Sequence edits in a minibinder against a phage baseplate plug family protein

The target was a phage baseplate plug family protein from Eubacteriales.

Target sequence: MDYFKIILPTGQNDYLCRTMLDGELCVLHLSYNSTGDFWTIGFCNDEGEPIVDGIRLVPNFPLNVWYTSYSVPQGALVVLSTEERITRYSFDDGSASLCYIPTGELLE

Starting binder sequence: NSKEKYKIYNISQFENGVIQLLIQYKGKLEPIPISYKPGEKLDKEEILKQFEEKIKFVDDEEFRKKIKKFFEEFLKKL

Computed backbone of the complex, before any changes:
Amino acid sequence: MDYFKIILPTGQNDYLCRTMLDGELCVLHLSYNSTGDFWTIGFCNDEGEPIVDGIRLVPNFPLNVWYTSYSVPQGALVVLSTEERITRYSFDDGSASLCYIPTGELLE
Amino acid sequence: NSKEKYKIYNISQFENGVIQLLIQYKGKLEPIPISYKPGEKLDKEEILKQFEEKIKFVDDEEFRKKIKKFFEEFLKKL
Repeated sequence: MDYFKIILPTGQNDYLCRTMLDGELCVLHLSYNSTGDFWTIGFCNDEGEPIVDGIRLVPNFPLNVWYTSYSVPQGALVVLSTEERITRYSFDDGSASLCYIPTGELLE
Repeated sequence: NSKEKYKIYNISQFENGVIQLLIQYKGKLEPIPISYKPGEKLDKEEILKQFEEKIKFVDDEEFRKKIKKFFEEFLKKL
């Protein structure tokens, strides 16, 4: 199964990034919630306003179940990890990786 | 397909100062990070120069041209 990896810069708790998913420029928002000790991801429009946000990251679970009803790329965002939790530092130390499985790969 | 020797996957611009290109080169995923100064007007000429230096390892001329075109199109959308 083809996928690609979105490599996050180290040392940050809140990421707003512009990336191409399925040939479309989109804005992703990743944020660490210190109160709950978890990360979230969402999609924003070109102005940075949320379309759908607050999707909790958990290991090895295809997140597209949470955004199928929104006008965003329909491929599967997934956090690949061998650990049972995604901690504040998991993207920094490489134990977790944010990946995207293109829509074309999911239709197989 | 995932078995191609050379493939362009994605470019992401992070507001903290990193543009990340992800390619497949000789069957392996290769992340190519480009630094820029966040919170300032993008110096697209300098970003492109850094990018060209970092893709010199790609020995296939046609693939290198495709990467450059893809990167330049991405910069225009920023």

Every structure and effect reported here was predicted by computation rather than measured.

(1) The first mutant combined S2K, in the binder's N-terminal loop, with Q20F, in its second strand. The starting design, which served as the incumbent, could not be placed reliably on the target, so neither original residue had assignable contacts. Predicted binding was reduced. The mutant's placement was also uncertain, and the effects of the added charge and the aromatic ring could not be separated.

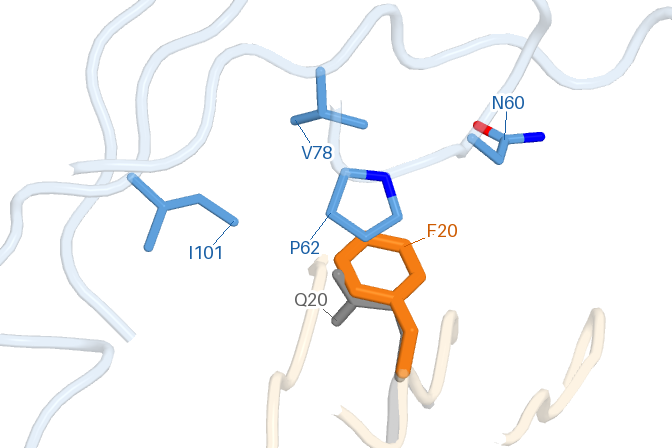
Q20F near target N60, P62, V78 and I101, with the old binder laid onto the new pose (old side chain gray, new side chain orange, target residues blue). Dashes in these pictures mark polar contacts in a single prediction; the description keeps to bonds found in a majority of the models.

(2) F74Q exchanged an aromatic residue in the binder's second helix, with no known target partner, for a polar amide. Computed binding went down, and no dependable pose emerged. A loss of hydrophobic packing was a possible cause.

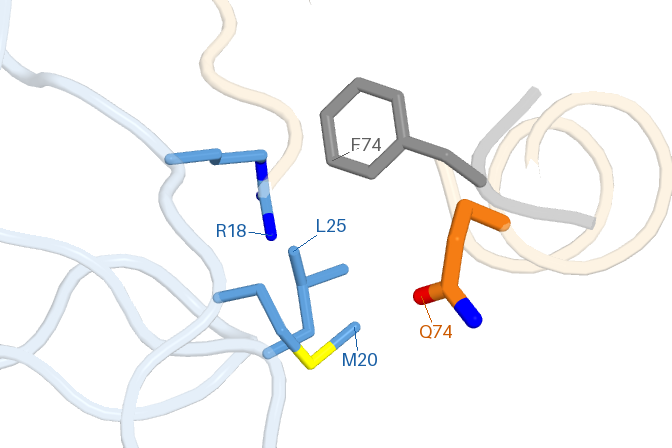
The binder edit F74Q with target R18, M20 and L25.

(3) F14M and Q20M put flexible methionines in the binder's first and second strands, at positions whose contacts were undefined. The mutant was predicted to bind more weakly than the incumbent. Its position on the target remained unresolved, and neither edit could be blamed individually.

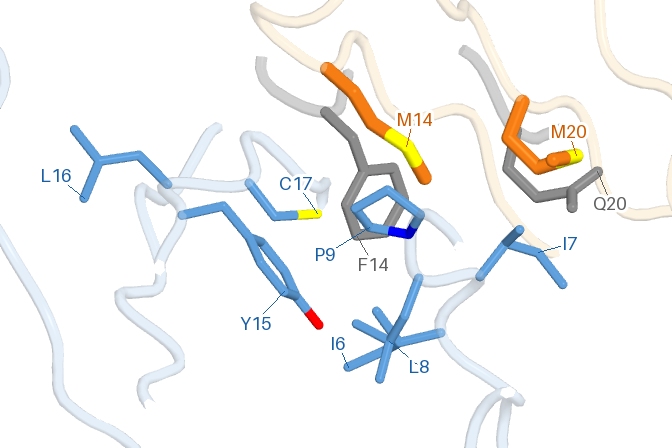
F14M and Q20M with target I6 to P9 and Y15 to C17.

(4) N10I replaced a first-strand asparagine, again without assignable contacts, with isoleucine. The edit was predicted to impair binding. Isoleucine generally suits strands but cannot form side-chain hydrogen bonds, which may have mattered, although no reliable complex was available to show it.

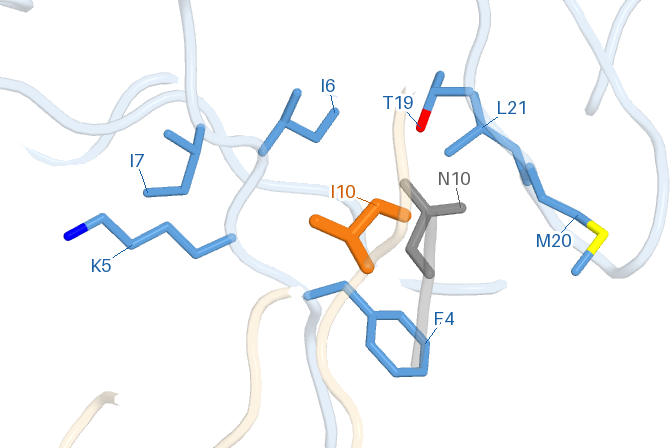
N10I with target F4 to I7 and T19 to L21.

(5) F14V substituted a small, branched side chain for a first-strand phenylalanine whose partners were unknown. Predicted binding was reduced. The pose stayed uncertain, so a need for greater bulk at this position could only be suspected.

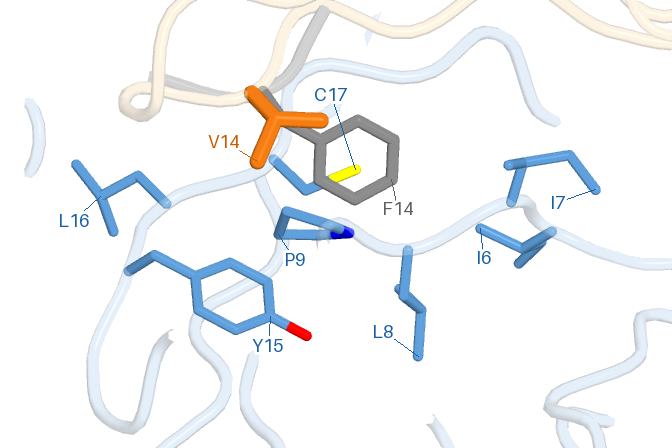
F14V alongside target I6 to P9 and Y15 to C17.

(6) Y9I removed an aromatic ring from the binder's first strand, while L22F added one to the second. Neither original residue had established contacts. Together the edits were predicted to weaken binding. No trustworthy arrangement of the two chains was obtained to explain this, and the starting design remained the incumbent.

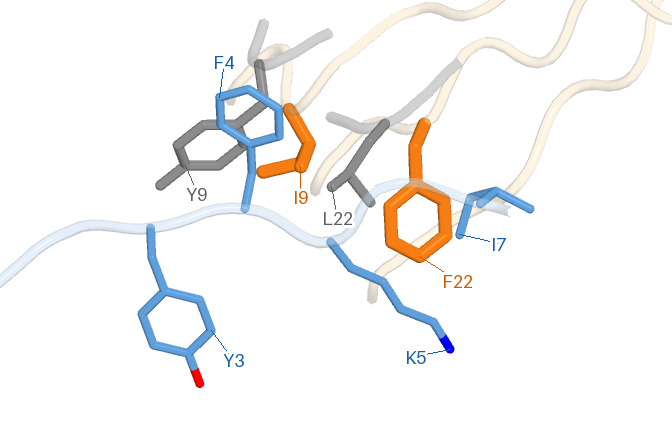
Y9I and L22F with target Y3, F4, K5 and I7.

(7) S2N changed a small polar residue in the N-terminal loop, and I8V shortened a first-strand side chain by one carbon. Contacts for both were undefined beforehand. Computed binding went up sharply, and this mutant became the incumbent. The binder now had a defined pose, yet neither its N2 nor its V8 touched the target consistently. The benefit may have been indirect, perhaps through the conformation of the first strand, and could not be assigned to either edit alone.

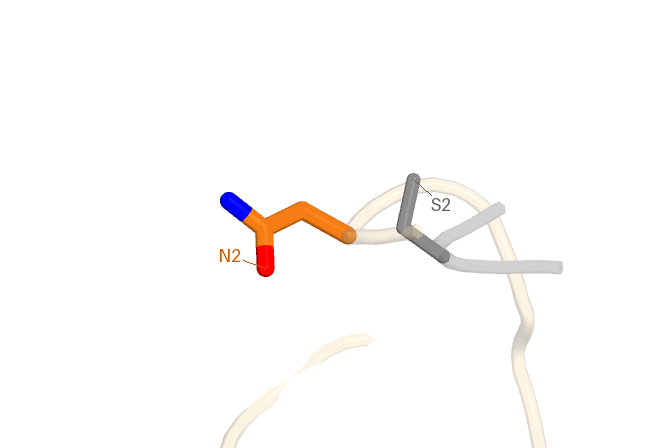
S2N, with the old binder laid onto the new pose and no target residue near enough to be drawn.

(8) Q13L was made in the new incumbent, where binder Q13, in the first strand, shared a main-chain hydrogen bond with target R18. The mutant was predicted to bind far more weakly, and it no longer had a reliable pose. Leucine can make the same backbone bond, so that contact did not explain the loss.

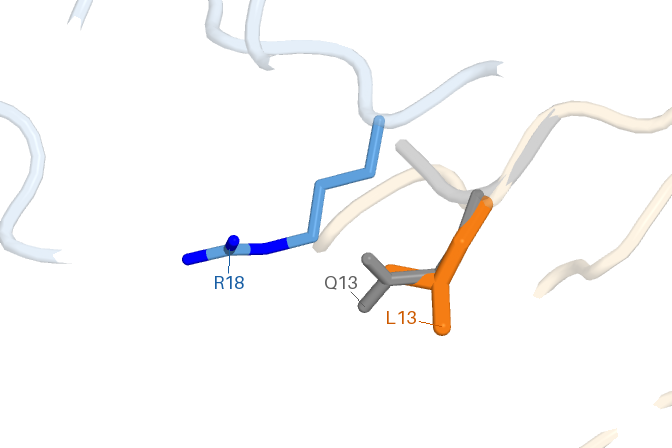
The binder edit Q13L beside target R18.

(9) E15D and Q20L were introduced together. Binder E15, in the loop after the first strand, lay against target L16, was hydrogen bonded to it backbone to backbone, and formed a salt bridge with target R18. Binder Q20 only grazed target I7. Predicted binding was greatly reduced, and the placement became uncertain. Either the shorter acid or the loss of the amide could have been responsible.

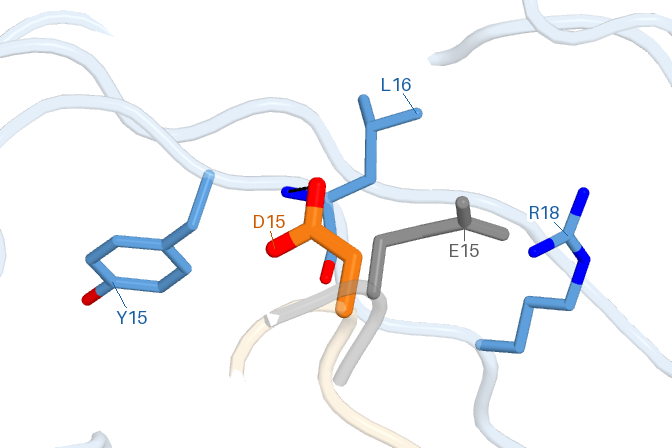
E15D in the double mutant, with target Y15, L16 and R18.

(10) E15D alone kept the negative charge but removed one methylene from the residue that engaged target L16 and R18. Computed binding went down steeply, leaving no dependable pose. Charge was evidently not sufficient. The length of glutamate may have been needed to reach the arginine while resting against the leucine.

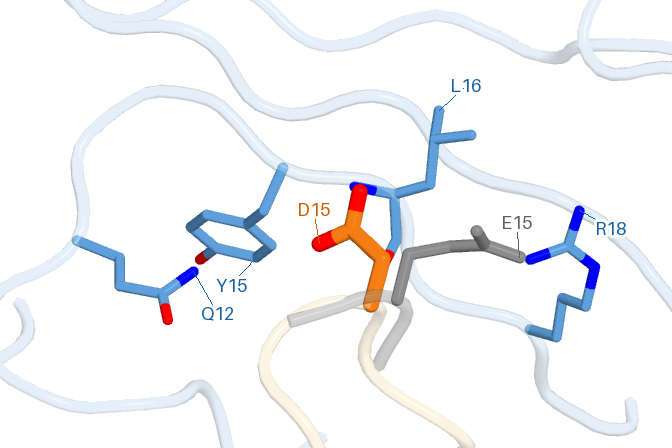
E15D alone, with target Q12, Y15, L16 and R18.

(11) Q20L alone placed a hydrophobic side chain where the second-strand glutamine had brushed target I7. This was predicted to weaken binding severely, and new contacts could not be assigned. Leucine might have seemed a natural partner for isoleucine, and the slight original contact did not account for so large an effect.

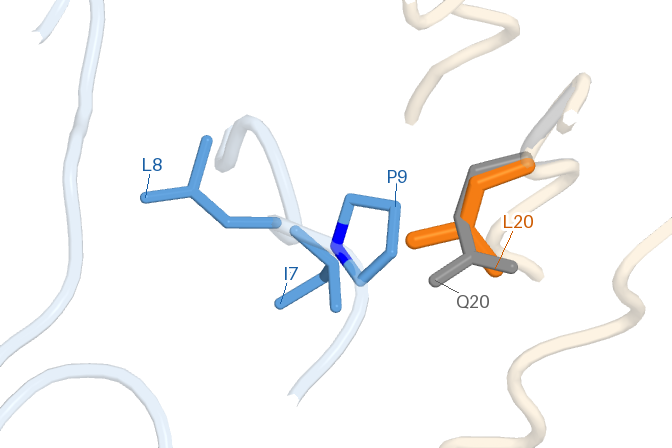
Q20L near target I7, L8 and P9, with the mutant laid onto the earlier design's pose.

(12) N10I and Q13P both altered the first strand. Binder N10 had rested on target F4 and hydrogen bonded to the backbone of target K5, while binder Q13 paired with the backbone of target R18. The mutant was predicted to bind much more weakly and could not be positioned with confidence. Isoleucine lacks the asparagine amide, and proline lacks a backbone NH and disrupts strands, so both edits may have contributed. However, leucine had also been unfavorable at position 13, suggesting that more than backbone pairing mattered there.

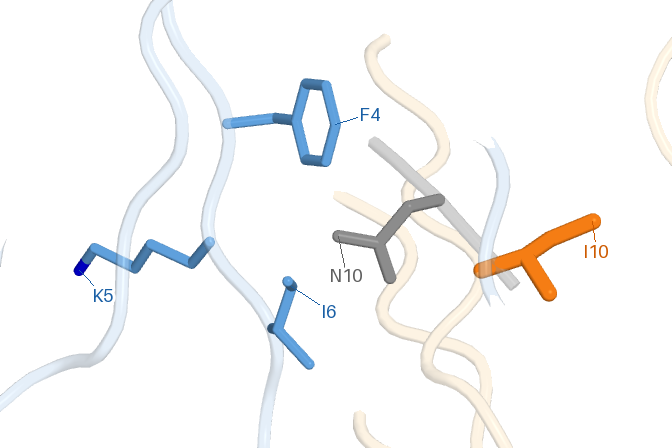
N10I near target F4, K5 and I6, with the mutant superimposed on the earlier design's pose.

(13) F14V was tried again, now in an incumbent whose F14 nestled against target L8, P9, Y15 and C17. Predicted binding was strongly reduced, and the defined pose disappeared. Valine was probably too small to cover this largely hydrophobic patch. A preference for the broad ring would also fit mutant 5 and, less directly, the methionine of mutant 3.

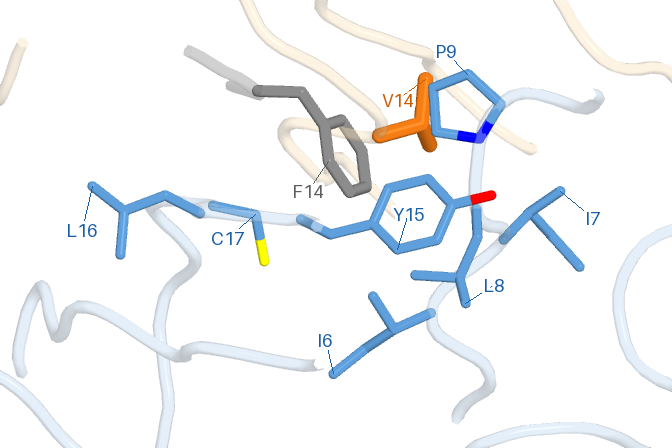
F14V near target L8, P9, Y15 and C17, with the mutant laid onto the earlier design's pose.

(14) N1W enlarged the binder's first residue, which had no persistent contact with the target. S12A removed the hydroxyl from a first-strand serine that hydrogen bonded to target T19. The pair was predicted to impair binding greatly, and the complex became ill defined. Loss of the serine's bond was a plausible cause, but an effect of the tryptophan could not be excluded.

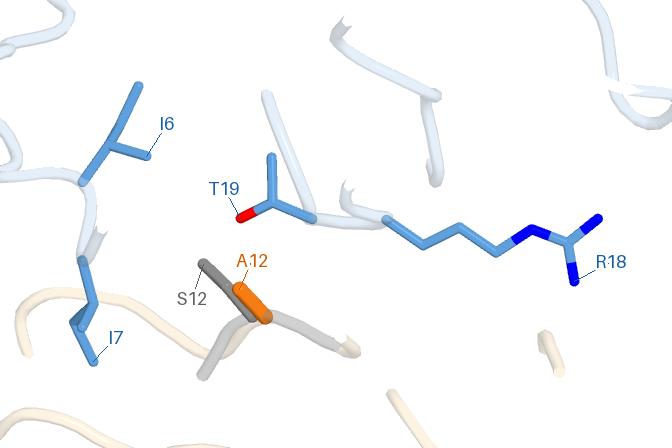
S12A with target I6, I7, R18 and T19.

(15) I11K put a positive charge in the first strand, and E15L removed a negative one from the following loop. The backbone of binder I11 had bonded to target T19, and binder E15 had engaged target L16 and R18. Computed binding went down by a wide margin, with no reliable placement. Leucine could not keep the salt bridge, and lysine may have been a poor substitute for a hydrophobic strand residue, but their shares of the loss were unknown.

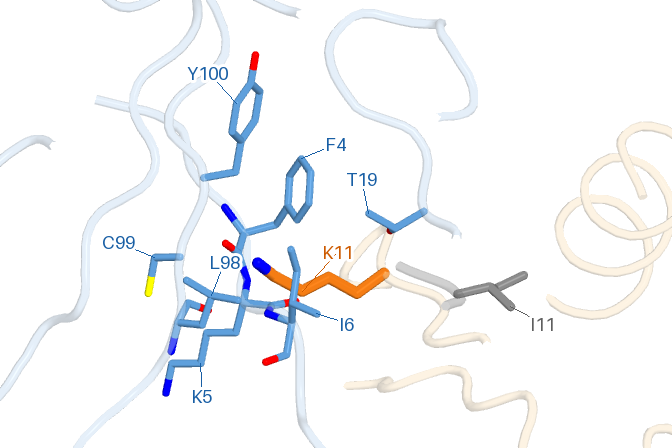
I11K near target F4 to I6, T19 and L98 to Y100, with the mutant overlaid on the earlier design's pose.

(16) Y9Q replaced a first-strand tyrosine, which leaned on target F4, with a smaller polar residue. The mutant was predicted to bind far more tightly and became the incumbent. Binder Q9 made only glancing contact with target Y3, F4 and K5, too little to explain the gain directly. Removing the bulky ring may have let the strand settle more favorably against the target's N-terminal segment.

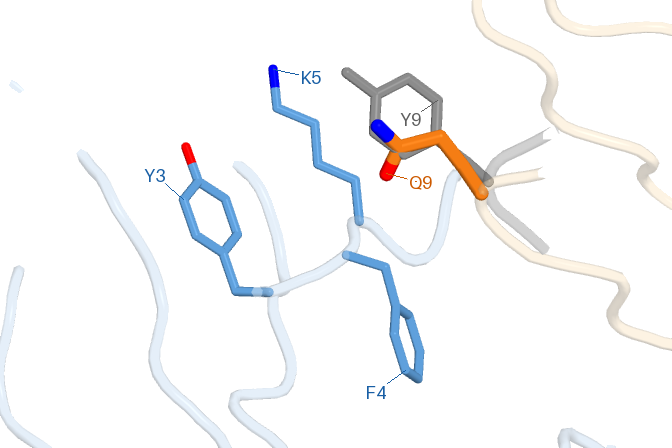
Y9Q with target Y3, F4 and K5.

(17) N2E and S12N were made in this incumbent, where binder N2 lightly touched target Y3 and binder S12 hydrogen bonded to target T19. Predicted binding was greatly reduced, and the edits were not kept. Binder E2 had no consistent contact, whereas N12 retained a bond to target T19 and also pressed against target C17. Elsewhere, binder N16 gained a hydrogen bond to target Q12, but the backbone of binder I11 lost its bond to target T19. The larger residue at position 12 may have disturbed the close fit around that threonine, although the new charge at position 2 could also have contributed.

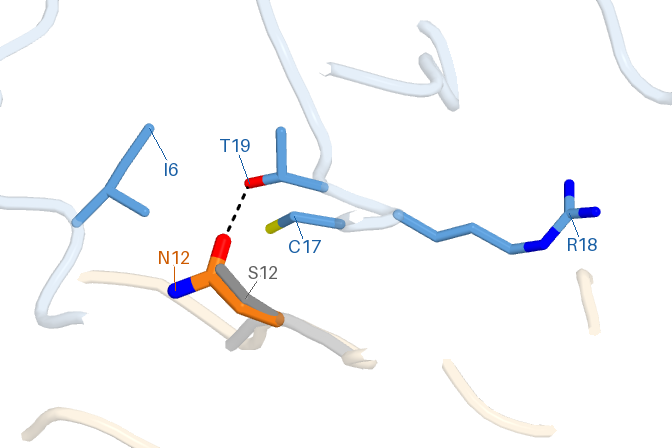
S12N with target I6, C17, R18 and T19.

The best design overall was mutant 16, carrying S2N, I8V and Y9Q. It had a confidently modelled interface and was predicted to bind far more tightly than the starting design.

Final binder sequence: NNKEKYKVQNISQFENGVIQLLIQYKGKLEPIPISYKPGEKLDKEEILKQFEEKIKFVDDEEFRKKIKKFFEEFLKKL

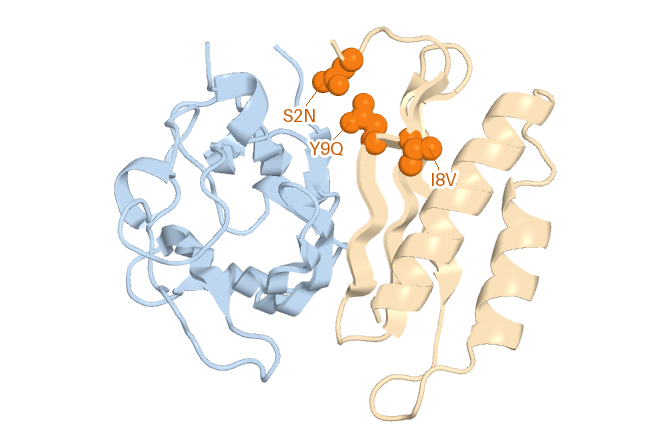
The final complex, with the target pale blue, the binder pale orange and the side chains changed by S2N, I8V and Y9Q as orange spheres.

The predictions favored an interface built on binder residues 10 to 15. The backbones of Q13 and E15 paired with target R18 and L16, while binder N10, S12 and the backbone of I11 hydrogen bonded to target T19. The clearest side-chain preferences were phenylalanine at 14 for the patch of target L8, P9, Y15 and C17, and glutamate at 15 for target L16 and R18. Asparagine was favored at 10, where it also met target F4 and K5, as was a small serine at 12, though the latter was changed only in double mutants. Glutamine was preferred to tyrosine at 9 and to leucine at 13 and 20.

Around this core, binder V18, Q20, L22 and L29 covered target K5, I7 and P9, and binder K7 formed a salt bridge with target D2. Binder F74 and K77 lay against target M20, and binder L78 against target R18, although most of these outer positions were never varied. The predictions argued against shrinking binder residues 14 or 15, replacing F74 with glutamine, or putting aliphatic side chains in place of the amides at 10, 13 and 20, even beside a hydrophobic target residue.